Q: The target is mitochondrial apoptogenic protein 1 from Hymenoptera.

Target sequence: MMKFCSYQNFKYCRNFNRLYSTTLPNLKISKESSKTGDIIGPPDELSNLRPIIFAKPDNETETEKKYRLAKEKTQEWNQEFWSKHNAKFIQERKEFQKNLTADGKSITADEMSVFYKSFLDRTWIIHLTYNISWYKQNIRNLFLEMKVRLSKLKFK

Starting binder: SREELIEEIIEAFVEENPGAGEIAKDILEFYFEKGNEAAKEKLVKYFGIPAGRLEKYAEEIKEAE

A: All structures and binding effects discussed here are predicted by computation, not measured in a laboratory.

Q: With the starting binder as the reference, what does G19→D in helix 2 do?

A: It comes out behind in the prediction. The glycine's backbone hydrogen-bonds to target N86, while the aspartate design cannot be placed reliably. A side chain may be hard to fit where the backbone comes so close. Glycine stays.

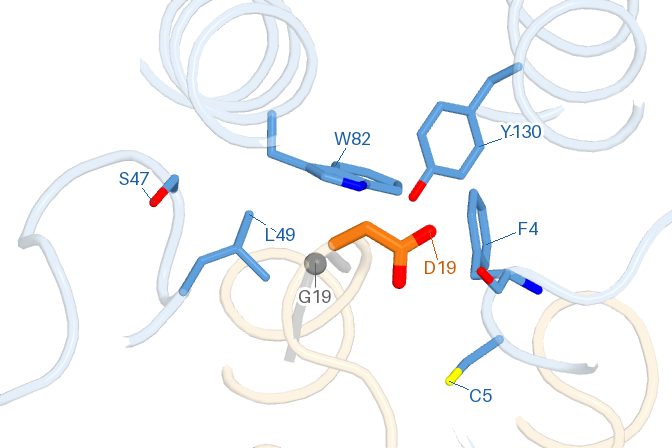
G19→D laid onto the earlier pose near target L49 and W82, with the old residue gray, the new one orange and target residues blue. Here and below, any dashes link polar atoms that lie close in one sampled model; the discussion ignores those that don't recur across predictions.

Q: What about E22→H/I27→W, both in helix 2?

A: The predicted effect is strongly negative, so neither is kept. In the reference, binder E22 rests against target N86 and I90, and binder I27 against target Y116. The new design has no dependable pose. Tryptophan might crowd Y116, but the two changes cannot be judged separately.

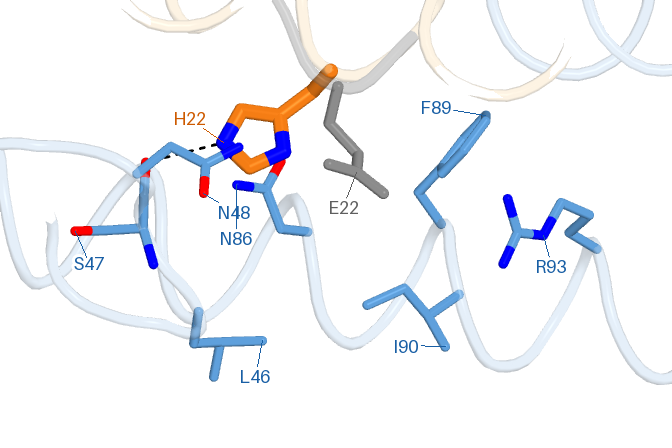
E22→H with target N86, F89, I90 and R93.

Q: And P18→E/E22→V, in the loop after helix 1 and in helix 2?

A: This design comes out far ahead in the prediction and becomes the reference. Binder position 18 trades contact with target L49 for contact with Q8 and a backbone hydrogen bond to N48. Binder V22 still touches target N86, though no longer I90. As the pose shifts, the backbone of binder V14 also bonds to target N48, and binder F47 meets target L120. The binder may sit better overall, but this pair alone cannot show which change is responsible.

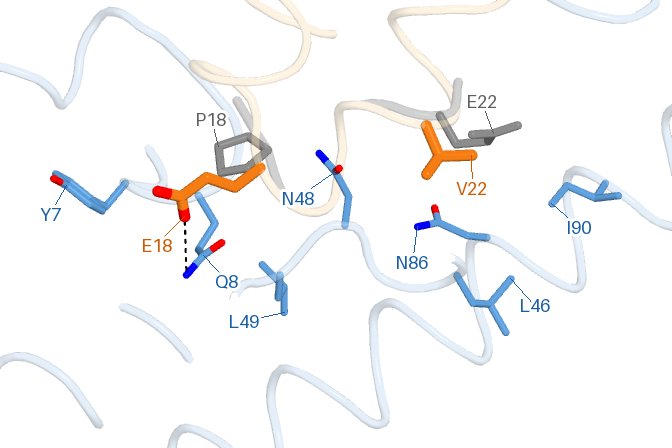
P18→E/E22→V with target Q8, N48, L49 and N86.

Q: How does F47→E in helix 3 fare?

A: It is expected to reduce affinity and is dropped. Phenylalanine lies against target L120, whereas glutamate finds no lasting partner and the binder takes a different pose. A charged group is probably a poor match for that leucine.

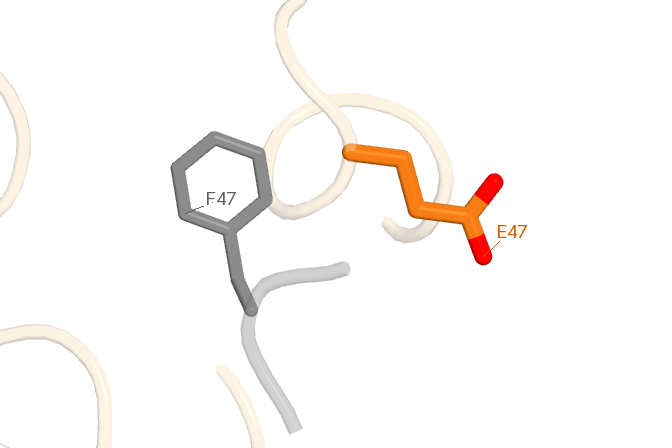
F47→E, with the old binder laid onto the new pose and no target residue close enough to draw.

Q: What does R53→E do in helix 4?

A: The prediction is about level, and the reference stands. Neither residue engages the target steadily, which may be why reversing the charge matters little. The pose shifts, separating binder E18 from target Q8 and binder F47 from target L120 at no evident cost.

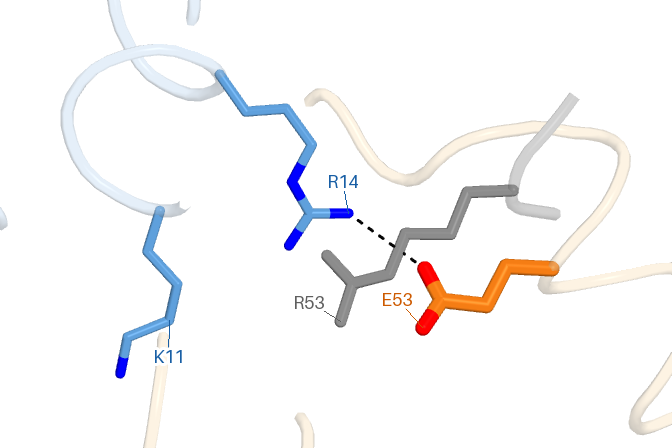
R53→E with target K11 and R14.

Q: What about E16→I in helix 1?

A: Predicted affinity hardly moves, so glutamate stays. It only grazes target Q8, and isoleucine finds no stable contact for its hydrophobic side chain. The same contacts with target Q8 and L120 lapse as in the previous design.

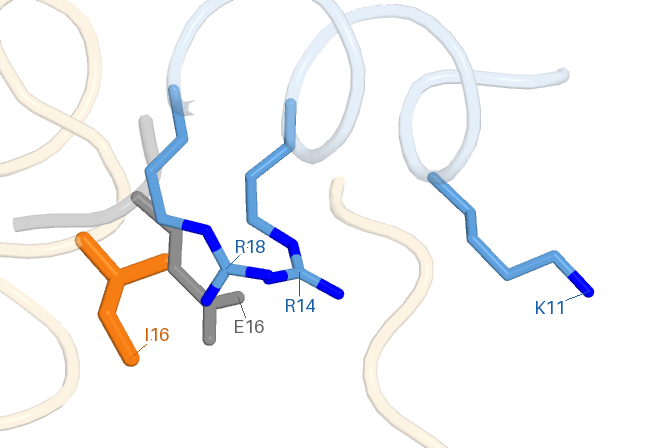
E16→I with target K11, R14 and R18.

Q: And Y46→L in helix 3?

A: The predicted effect is negative. Tyrosine lies against target L120 and W124 and hydrogen-bonds to D121; leucine keeps only L120. In the shifted pose, binder A20 gains target F10, but binder E18 loses target Q8, and binder K42 and F47 lose target L120. Tyrosine is retained, probably suiting this site because it offers both a broad ring and a hydroxyl.

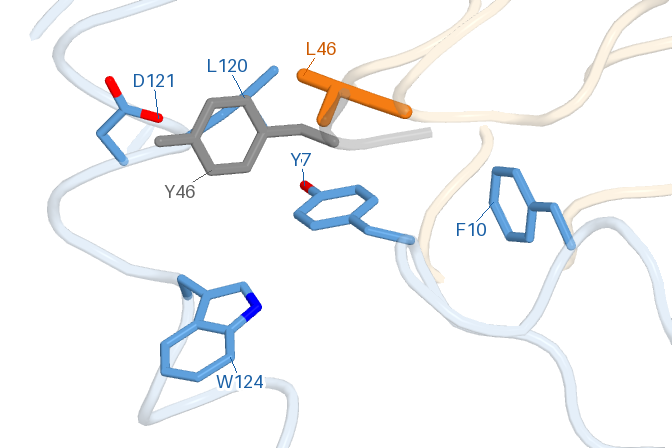
Y46→L with target L120, D121 and W124.

Q: What happens with G19→Y in helix 2?

A: It falls far behind in the prediction and is discarded. The backbone hydrogen bond to target N86 disappears, and tyrosine makes no lasting contact. Binder V14 and E18 also lose their bonds to target N48. Together with the aspartate result, this suggests there is little room for a side chain here.

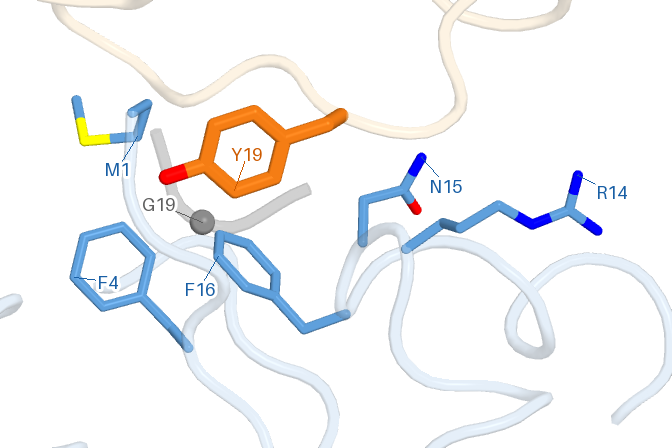
G19→Y near target M1, F4 and R14, with the old binder laid onto the new pose.

Q: How does E16→Q in helix 1 compare?

A: The predicted effect is neutral, leaving the reference as it is. A glancing contact with target Q8 gives way to an equally faint one with Y12, and binder E18 slips off target Q8. The charge at binder position 16 seems dispensable.

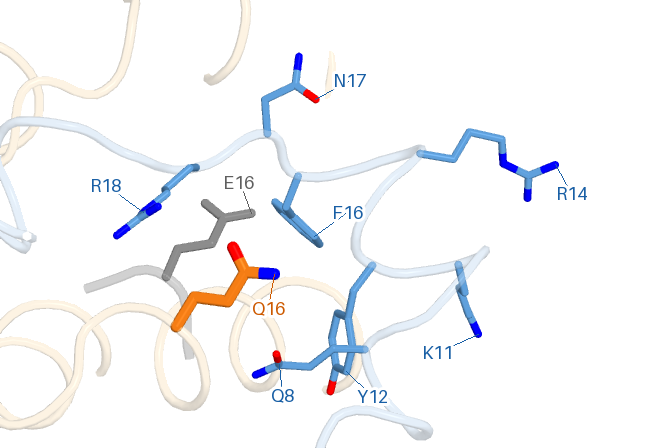
E16→Q with target Q8 and Y12.

Q: And R53→V in helix 4?

A: It comes out about even in the prediction and is not adopted. Like arginine, valine has no steady partner on the target. The pose adjusts, bringing binder N36 to target A109 while some contacts with target Q8 and L120 drop away.

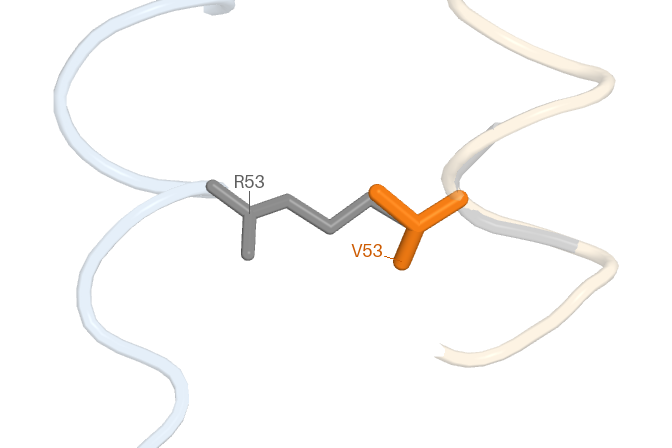
R53→V, with the old binder laid onto the new pose and no target residue within drawing range.

Q: What does G48→W do in the loop after helix 3?

A: Expected affinity is much the same, so glycine remains. It just brushes target K3, whereas tryptophan settles against K3 and F4. Elsewhere, binder K42 loses target L120. The contacts do not clearly explain why the added surface brings no gain.

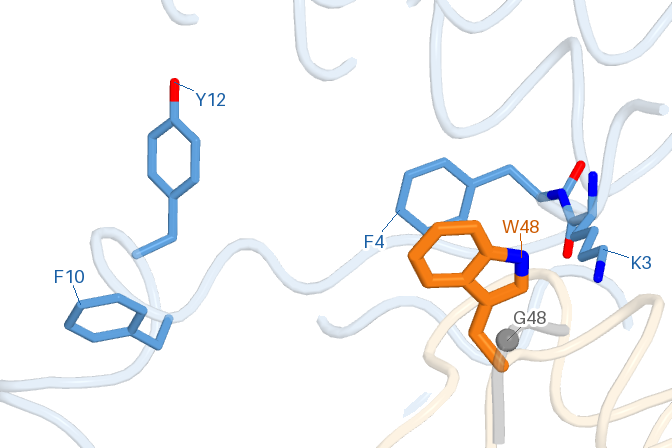
G48→W with target K3 and F4.

Q: What about K42→I in helix 3?

A: It is expected to enhance affinity, and this design becomes the reference. The lysine touches target K117 and L120 and forms a salt bridge with D121, but its positive charge sits close to that of K117. Isoleucine fits against target S113 and K117. Relief of repulsion plausibly outweighs the lost salt bridge, although the shifted pose brings binder K45 near that same charge. Binder N36 also gains target A109, and binder Y46 gains target K117.

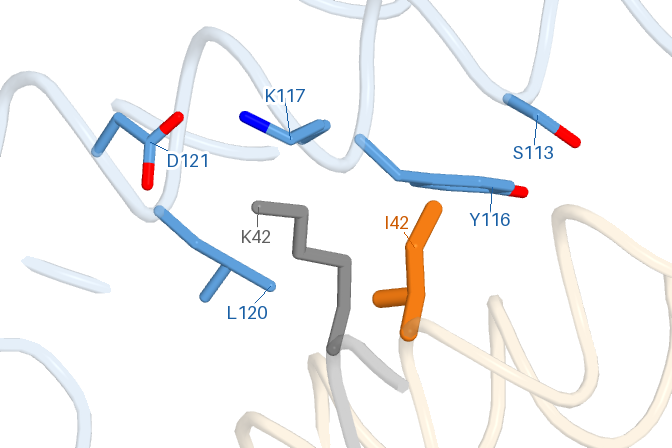
K42→I with target S113, K117, L120 and D121.

Q: How does R53→E in helix 4 fare on this reference?

A: The prediction again shows no real difference, and arginine stays. The pose moves, but neither side chain holds on to the target, consistent with a position outside the interface.

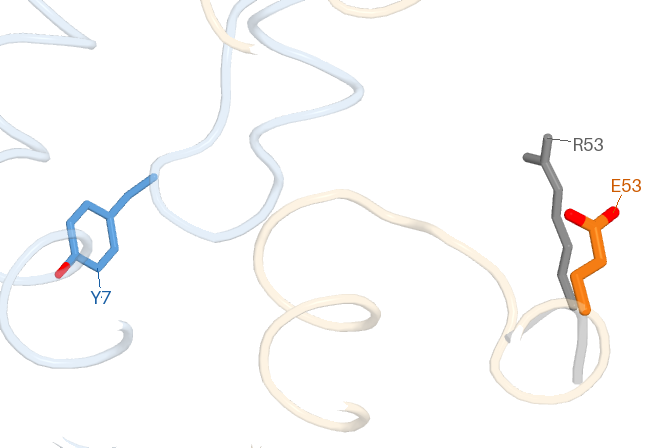
R53→E with target Y7.

Q: What about E18→P, restoring the starting loop residue?

A: The predicted effect is neutral, so glutamate is carried forward. Proline keeps the backbone hydrogen bond to target N48 and adds contact with L49. Meanwhile binder V14 loses its bond to target N48, and binder D26 its packing against target Y116. This tolerance suggests that E22→V supplies much of the earlier pair's gain, though the surrounding sequence now differs.

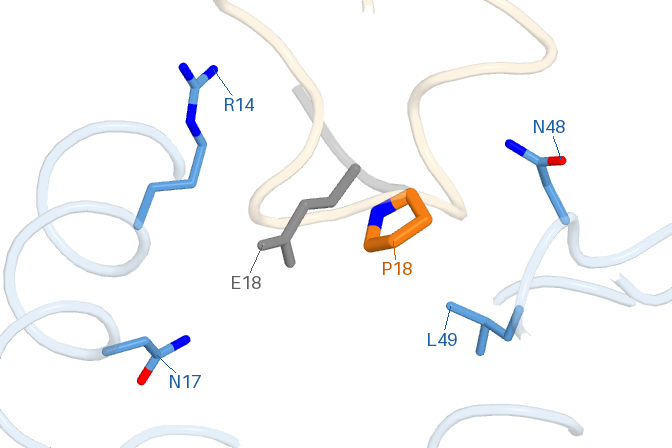
E18→P with target N48 and L49.

Q: And F30→L in helix 2?

A: This design comes out ahead in the prediction and takes over as the reference. Leucine keeps phenylalanine's contacts with target A109, M112 and Y116 and adds S113. Binder I23 now reaches target F119, while binder K34 leaves target A109. The smaller hydrophobic side chain may let the helices nest more closely.

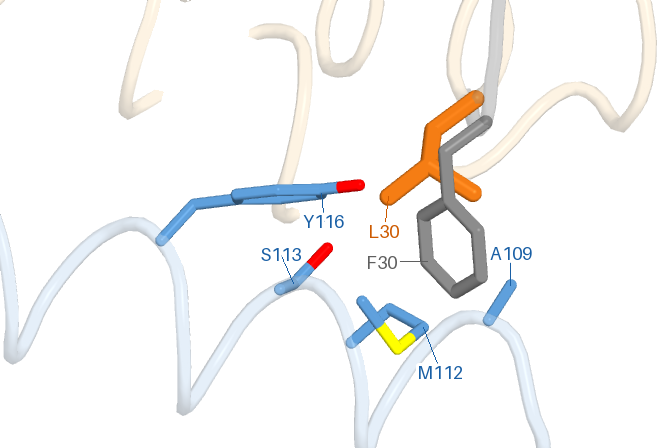
F30→L with target A109, M112, S113 and Y116.

Q: What does F47→M in helix 3 do?

A: Predicted affinity is essentially unchanged, and phenylalanine stays. Both residues lean on target L120. Given the glutamate result, the position seems to need hydrophobic character more than an aromatic ring.

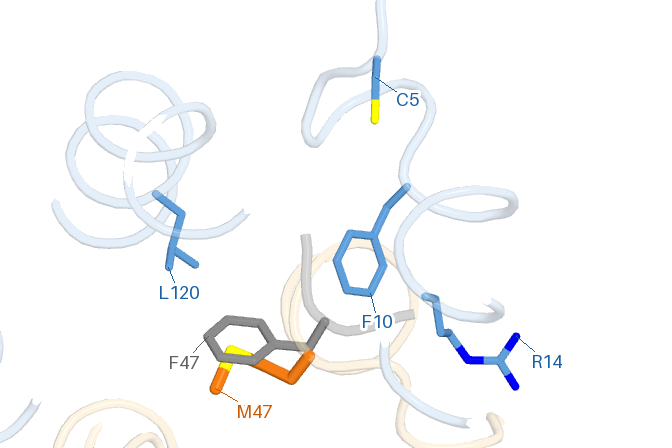
F47→M with target F10 and L120.

Q: Which design is best overall?

A: The one carrying P18→E/E22→V/F30→L/K42→I. It comes out far ahead of the start in the prediction, and its interface is modelled with confidence.

Its sequence: SREELIEEIIEAFVEENEGAGVIAKDILELYFEKGNEAAKEILVKYFGIPAGRLEKYAEEIKEAE

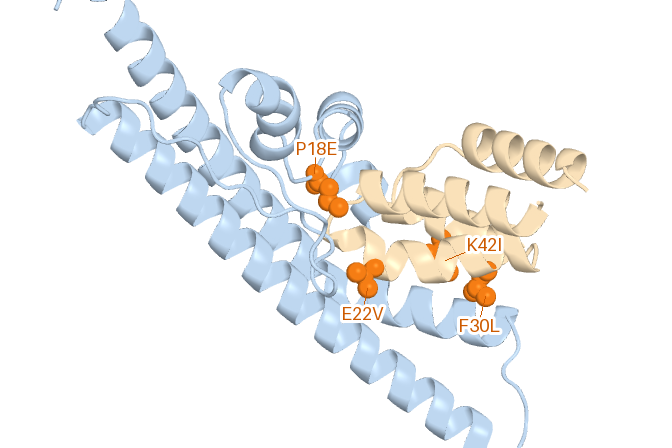
The whole final complex, with the target pale blue, the binder pale orange and side chains that differ from the start as orange spheres.

Q: What does this target want from a binder?

A: The predictions favor a close-fitting helix 2. That means glycine at binder position 19, its backbone bonded to target N86, with valine at 22 and leucine at 30. Binder A20, I23 and I27 supply nonpolar contact with target W82, F89, F119 and Y116, while binder D26 forms a salt bridge with target R93 and a hydrogen bond to Y116.

Around this core, the backbones of binder V14 and E18 bond to target N48, binder E15 pairs with target R50, and binder N36 bonds to target D110 and S113. The roles of binder positions 14, 15, 20, 23, 26, 27 and 36 rest on modelled contacts, since none is changed alone.

In helix 3, the predictions favor uncharged isoleucine at 42 beside target K117, tyrosine at 46 to reach target L120 and D121, and phenylalanine or methionine at 47. Binder positions 16, 18, 48 and 53 tolerate the alternatives tried. The predictions weigh against aspartate or tyrosine at 19, leucine at 46, glutamate at 47, and histidine at 22 combined with tryptophan at 27.